The target is an orphan protein from Pseudoalteromonas. Its binding site is almost entirely helical, a long, largely hydrophobic surface bordered by charged residues.

Target sequence: MKEISTQINRVEVAAEVTKRASMLQAKTAAVNLGDETLVLLKMMVALCGELKQESQQAIKELGELKKLVELTSD

Starting binder, an 83-residue minibinder: DDDDERQRELRILLRALVIWIRAFLLRKRIFAAFPDDDDDDAADERRLEREGDLAVDVAEELADLAEDPDDRRRVADVLREVQ

This is the structural model for those sequences.
């Protein structure tokens, strides 16, 4: 959590540098911004995977409970 | 609470996605403004396309995970910006 917030700040700083860059430095700044956004993207994918796994586990647990209720109804 | 932590993580992921998209669009504008004819431009275009596709995947997953209508609306806005 603190790591992704830190990386968001790094991307924001790199983006501001890129916006203020001269014509001579714009592409170099955009490459550096790209490096920072790649790190952020990897963190985003990892967090998304964790949240998806937690939701899938909850759905699985609900499914087990529904099967138990159905079995006891007979 | 686990539900409070989950909602905080969803909000941070949404914020990260918004910031990422803005940076992505800035990068696209700069590379379009300063094209090179060498092999690096083709590789840069493929990288941007892959990153955009991954971000759309993250946004779609976030739309499925978000329960708050305001968050869902914000994700829909982000998807429009990427496409």
């Amino acid at each position: 959590m603190k790591e992704i917030s830190t990386q968001i700040n790094r991307v924001e700083v790199a983006a501001e540098v890129t916006k203020r860059a001269s014509m001579l430095q714009a592409k170099t700044a955009a490459v550096n911004l790209g490096d920072e956004t790649l790190v952020l993207l990897k963190m985003m994918v990892a967090l998304c995977g964790e949240l998806k796994q937690e939701s899938q586990q909850a759905i699985k647990e609900l499914g087990e409970l529904k099967k138990l209720v159905e079995l006891t109804s007979d | 609470d686990d539900d409070d932590e989950r909602q905080r993580e969803l909000r941070i992921l949404l914020r990260a996605l918004v910031i990422w998209i803005r940076a992505f669009l800035l990068r696209k504008r700069i590379f379009a403004a300063f094209p090179d004819d060498d092999d690096d431009d083709a590789a840069d275009e493929r990288r941007l396309e892959r990153e955009g596709d991954l971000a759309v995947d993250v946004a779609e997953e976030l739309a499925d995970l978000a329960e708050d209508p305001d968050d869902r609306r914000r994700v829909a806005d982000v998807l429009r910006e990427v496409q």

Every structure and outcome here reflects a computer prediction of the interface, with nothing measured in a lab.

The binder's first helix lies along target residues including I8, L33, M44 and L51. A loop passes target K27, and the second helix runs back over target L41, V45 and C48. Each trial alters the working design, the best so far, which is initially the starting binder.

## Trial 1

What does A23S+L26E+R27F+E51P do to the starting binder?

The variant scores below it. Binder L26 lies against target A15, T18, K19 and L33, whereas glutamate reaches only L33. Binder F27 touches target A30 but gives up arginine's hydrogen bond to target T37. Lost packing and a proline within the second helix are both plausible costs, though their effects cannot be separated.

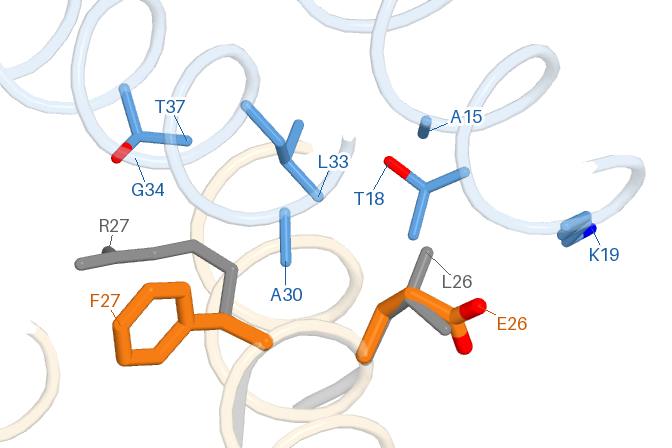
L26E and R27F near target A15, T18, K19, A30, L33 and T37, with old side chains gray, new ones orange and target residues blue. Here and below, any dashes link polar atoms that lie close in one sampled model; the description keeps to bonds found in a majority of the models.

## Trial 2

How does R27L fare alone?

It scores above the starting binder and becomes the working design. Arginine contacts target L33 and G34 and hydrogen-bonds to T37; leucine sits against target A30 and L33. A compact nonpolar side chain probably suits this nonpolar patch, enough to outweigh the lost hydrogen bond and some lost contacts with target A26 and K27.

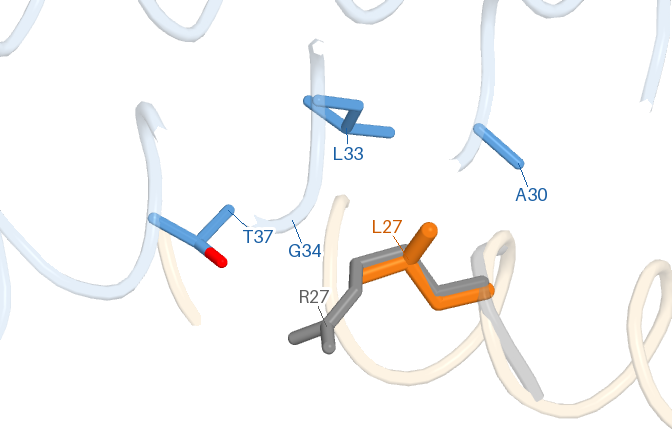
R27L beside target A30, L33, G34 and T37.

## Trial 3

With L27 in place, what comes of I12P+L13F+A23F+D36E?

This combination scores far below the working design. No reliable binding arrangement is predicted, so its contacts are unknown. Beforehand, binder I12 touches target M1 and I4, binder L13 meets target M44 and C48, and binder A23 meets target L33. Proline may disrupt the first helix, and the phenylalanines may crowd its contact face.

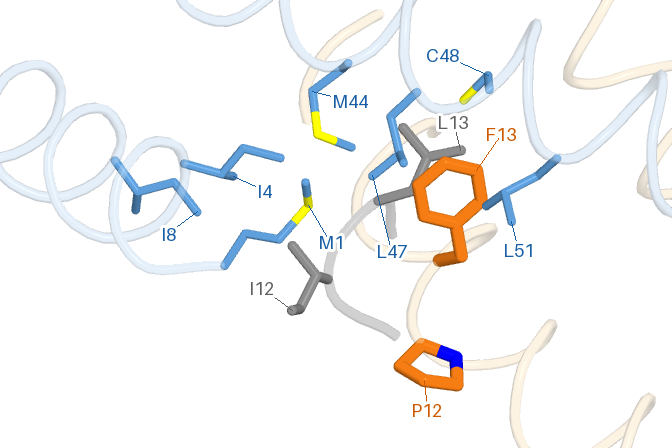
L13F and I12P with target M1, I4, M44, L47 and C48.

## Trial 4

Where does I12L+A16D+E51Y+V58A land?

It lands far below the working design, and the binder cannot be placed with confidence. One suspect is A16D: the alanine nestles against target I8 and M44, where an aspartate would bury a charge among nonpolar groups. V58A could also thin the packing against target V45 and C48.

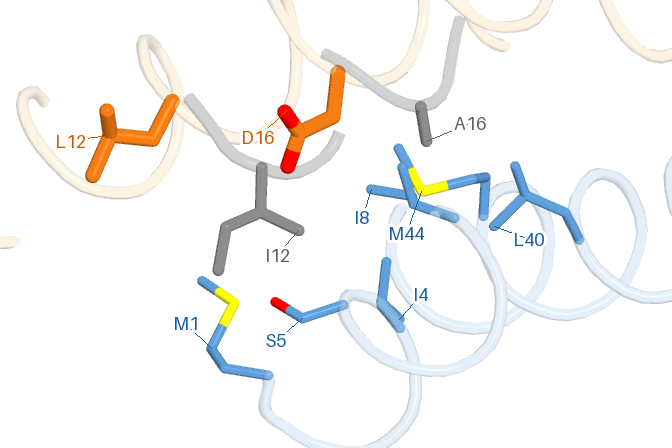
A16D and I12L with target M1, I4, I8, L40 and M44.

## Trial 5

What is the effect of E51I by itself?

The result scores far below the working design. Glutamate rests on target L38 and L41, while isoleucine here only grazes L41. Contacts also shift elsewhere, with binder W20 leaving target M44 and binder V58 reaching it. A more hydrophobic side chain does not guarantee closer packing, although these mixed changes do not fully explain so large a drop.

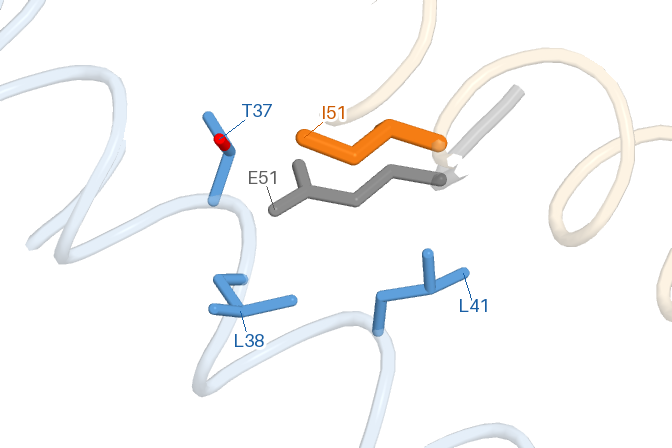
E51I next to target T37, L38 and L41.

## Trial 6

Does I12V make a difference?

It scores about level with the working design, so I12 stays. Valine is one carbon smaller but still covers target M1 and I4, which suggests that either branched nonpolar residue can serve here.

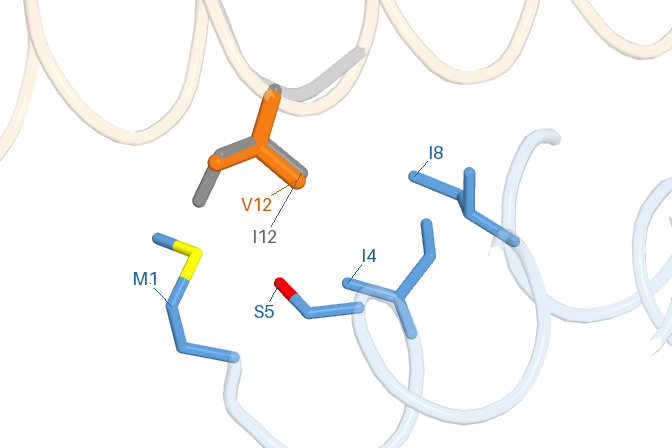
I12V near target M1, I4, S5 and I8.

## Trial 7

How does the design respond to R8M+I19A+A23M+D36W?

The variant scores far below the working design, with no dependable model of the complex. Alanine would remove much of the side chain that binder I19 sets against target I8, V11 and E12. Methionine needs more room than alanine beside target L33, and tryptophan cannot reproduce the salt bridge from binder D36 to target K27. Any of these could contribute.

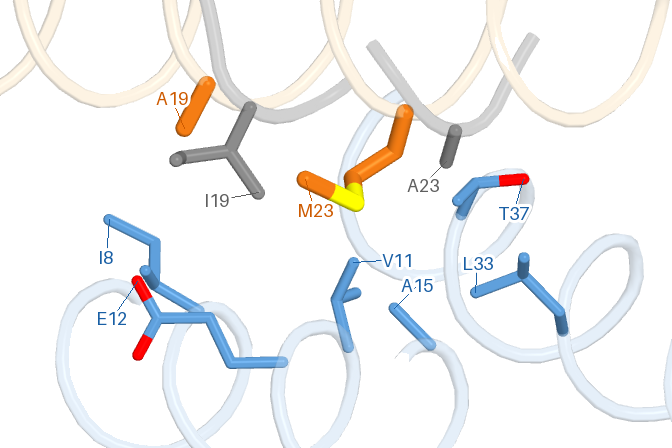
A23M and I19A with target I8, V11, E12 and L33.

## Trial 8

What about R8K+L10K+L13F+W20Y?

It too scores far below the working design, and its placement is uncertain. Binder W20 spans target T37, L40, L41 and M44, a surface tyrosine may cover less well. L10K puts a charge where leucine meets target L51. L13F appears in a second poor combination, but neither isolates it.

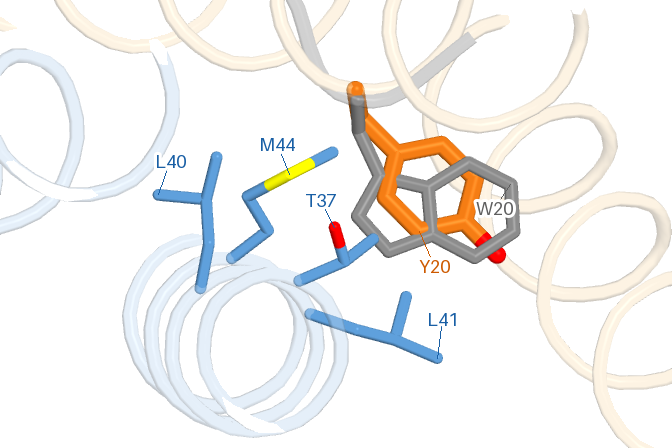
W20Y with target T37, L40, L41 and M44.

## Trial 9

What happens with I19V+E51I+A55G+E61D?

This set scores above the working design, and all four substitutions are carried forward. Binder V19 keeps target V11 and E12 but releases I8. Binder I51 holds target L38 and L41 and adds G34. Binder G55, like the alanine before it, only brushes target L41, and binder D61 preserves the salt bridge to target K52.

Elsewhere, binder L13, A16 and F31 gain packing, while binder W20 loses target T37 and L40. E51I is costly alone, so the smaller side chains accompanying it may let the helices settle differently. No single substitution can take the credit.

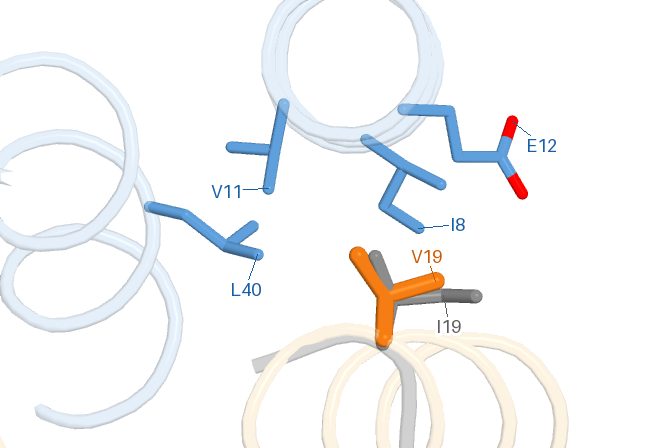
I19V beside target I8, V11, E12 and L40.

## Trial 10

How does R47S compare with this new working design?

It scores below it. Binder R47 forms a salt bridge with target D35 and leans on target L38, whereas serine makes no lasting contact. The salt bridge from binder D44 to target K27 also disappears. Arginine's reach and positive charge both seem useful here.

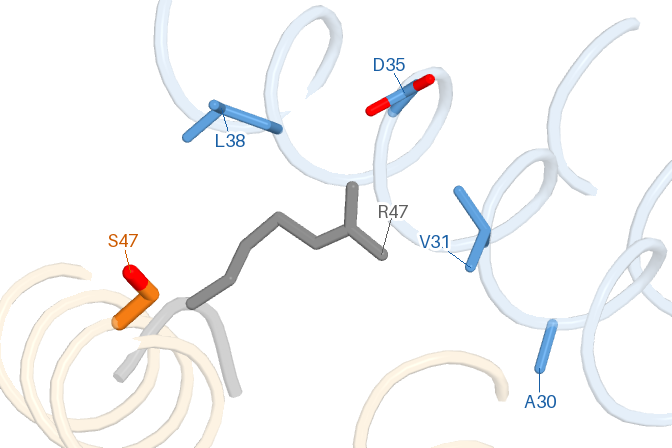
R47S near target D35 and L38.

## Trial 11

Where does R8F+L13V+F31E+R47Y stand?

It stands below the working design. Binder V13 keeps target M44 and L47 but no longer reaches C48. Binder E31 loses phenylalanine's packing against target K27 and A30, and binder Y47 only skims target D35, with no salt bridge. Binder position 8 has little contact before or after, so the other losses are likelier causes.

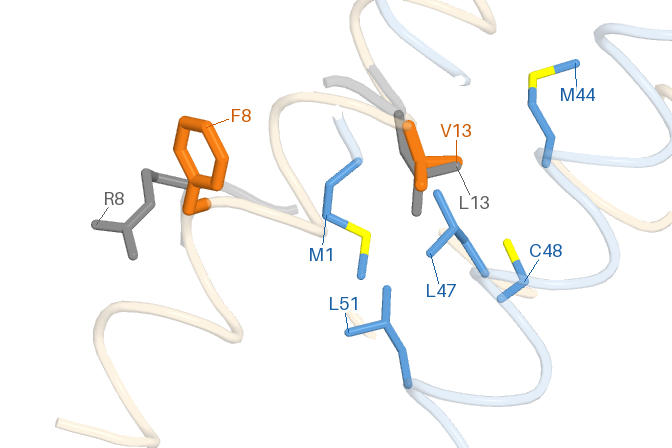
L13V and R8F with target M1, M44, L47 and C48.

## Trial 12

What follows from E9I+A16E+L17V+I30M?

The design scores far below the working design and has no trustworthy predicted placement. Binder A16 is enclosed by target I8, L40 and M44, an unpromising home for glutamate. This echoes the aspartate in trial 4, though both cases include other substitutions.

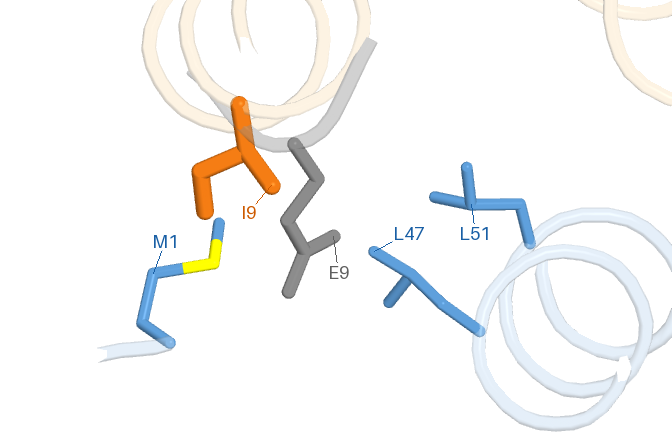
E9I near target M1, L47 and L51, with the variant laid onto the earlier design's pose.

## Trial 13

What does the charge reversal R50E do?

It scores about the same as the working design and is not kept. Both side chains lie against target L38, so this contact probably depends on their carbon stems more than their charged tips.

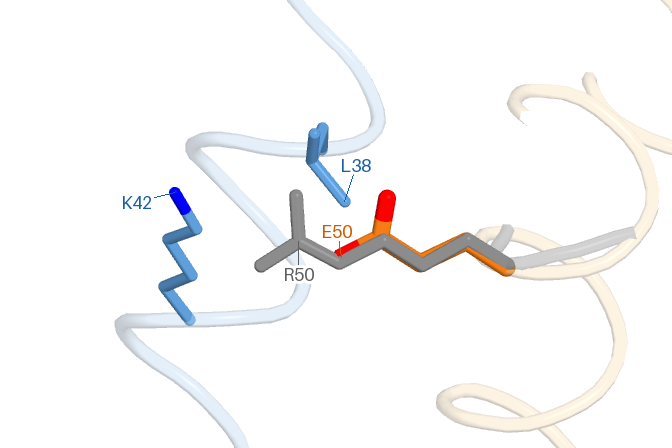
R50E beside target L38 and K42.

## Trial 14

And R50K, which keeps the positive charge?

Lysine also scores roughly level, leaving R50 in place. It maintains the contact with target L38, which suggests that arginine's particular end group adds little.

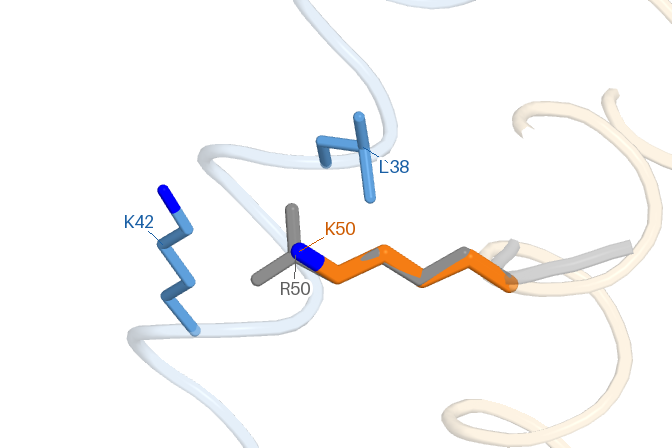
R50K beside target L38 and K42.

## Trial 15

How does L13I+F34T+I51S+G55I turn out?

It scores below the working design. Binder I13 retains target M44, L47 and C48, but binder T34 loses the aromatic ring's contacts with target M23 and A26. Binder S51 scarcely reaches target L38 and L41. These losses apparently outweigh the gains, which include binder I55 against target M44.

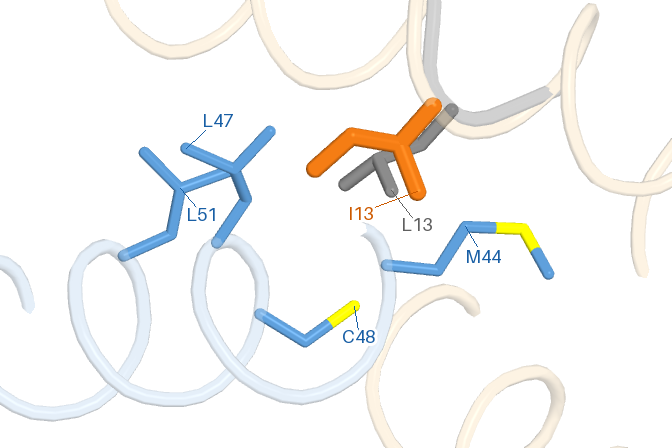
L13I among target M44, L47, C48 and L51.

## Trial 16

What is the result of E9I+L17W+V19I+F34Y?

The variant scores far below the working design. Binder I9 removes a negative charge near target E50 and E54 but loses target L47, and binder R47 slips off target L38. The other substituted residues keep their partners, and binder Y34 adds a backbone hydrogen bond to target K27. Tryptophan may be too bulky beside target M44, but the contacts do not account for the size of the fall.

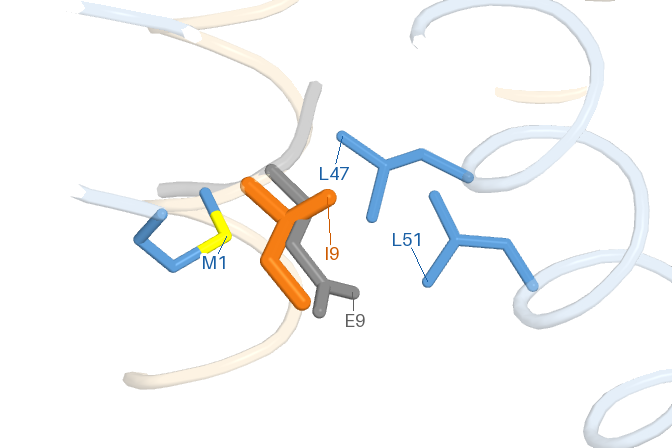
E9I beside target M1, L47 and L51.

## Trial 17

Does the shortening in E5D matter?

It scores on a par with the working design, and E5 stays. Glutamate has only a glancing contact with target M1 and aspartate has no stable one, so there is probably little to lose.

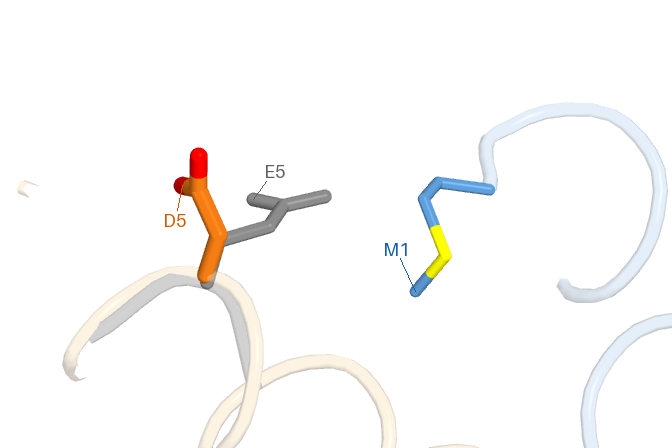
E5D near target M1.

## Trial 18

How does the uncharged substitution R50Q fare?

It scores about even with the working design and is not adopted. Glutamine rests on target L38 just as arginine does. Positive, negative and neutral side chains of fair length all appear acceptable here.

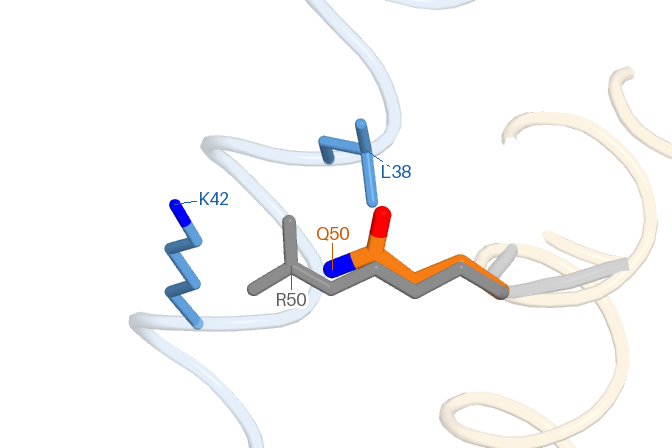
R50Q beside target L38 and K42.

## Trial 19

What does reversing the charge with R47E do?

It scores below the working design. Glutamate keeps neither the salt bridge to target D35 nor the packing against target L38, and D35 may repel it. Since neutral serine also lowers the score, losing arginine's interactions is the simplest shared explanation.

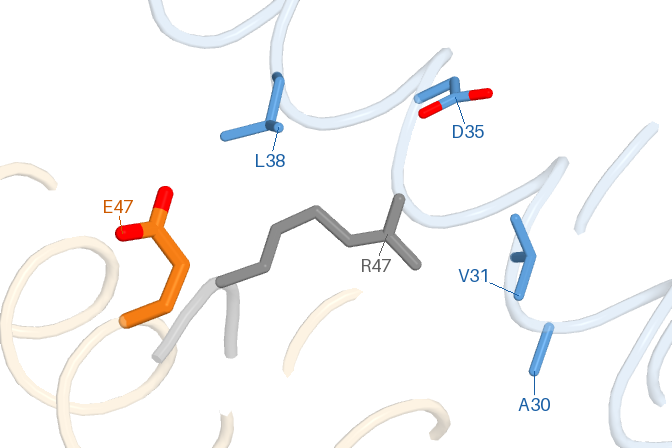
R47E near target D35 and L38.

## The resulting design

The best design overall comes from trial 9 and carries I19V+R27L+E51I+A55G+E61D. It scores above the starting binder, and its interface is predicted with confidence.

Final sequence: DDDDERQRELRILLRALVVWIRAFLLLKRIFAAFPDDDDDDAADERRLERIGDLGVDVAEDLADLAEDPDDRRRVADVLREVQ

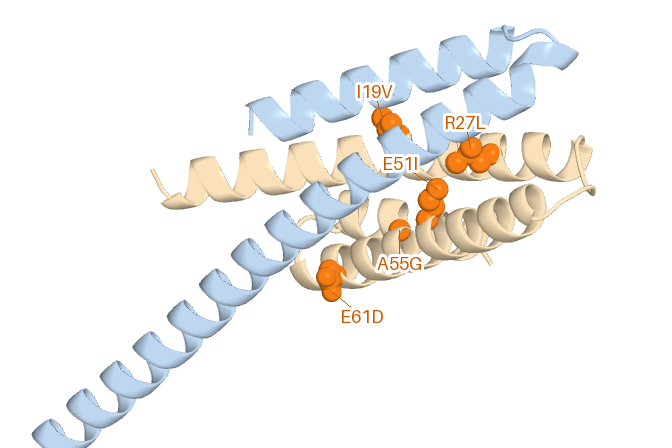
The whole final complex, with the target pale blue, the binder pale orange and side chains that differ from the start as orange spheres.

## What does this target want from a binder?

The predictions favor a continuous nonpolar face on the first helix. Binder L10, L13, A16 and L17 cover the target's stretch from L40 to L51, while binder I12 and V19 meet its N-terminal segment. Binder L26, L27, I30, F31 and the loop's F34 cover the region around target A26, A30 and L33. Leucine in place of arginine at binder position 27 is the one gain traced to a single substitution. Combined trials suggest keeping binder positions 16 and 23 small, and 31 and 34 large and nonpolar.

On the second helix, the predictions favor arginine at binder position 47, opposite target D35. Nonpolar binder I51, L54 and V58 follow target L38, L41 and V45, while acidic binder D41 and D44 pair with target K27, and binder D61 with target K52. Binder position 50 tolerates varied charge, and positions 5 and 12 accept the conservative changes tried alone.

The predictions argue against replacing binder R47 and, less directly, against helical prolines, acids at binder position 16 and added bulk in snug positions. Binder I51 calls for care, since it appears in an improved design only alongside V19, G55 and D61.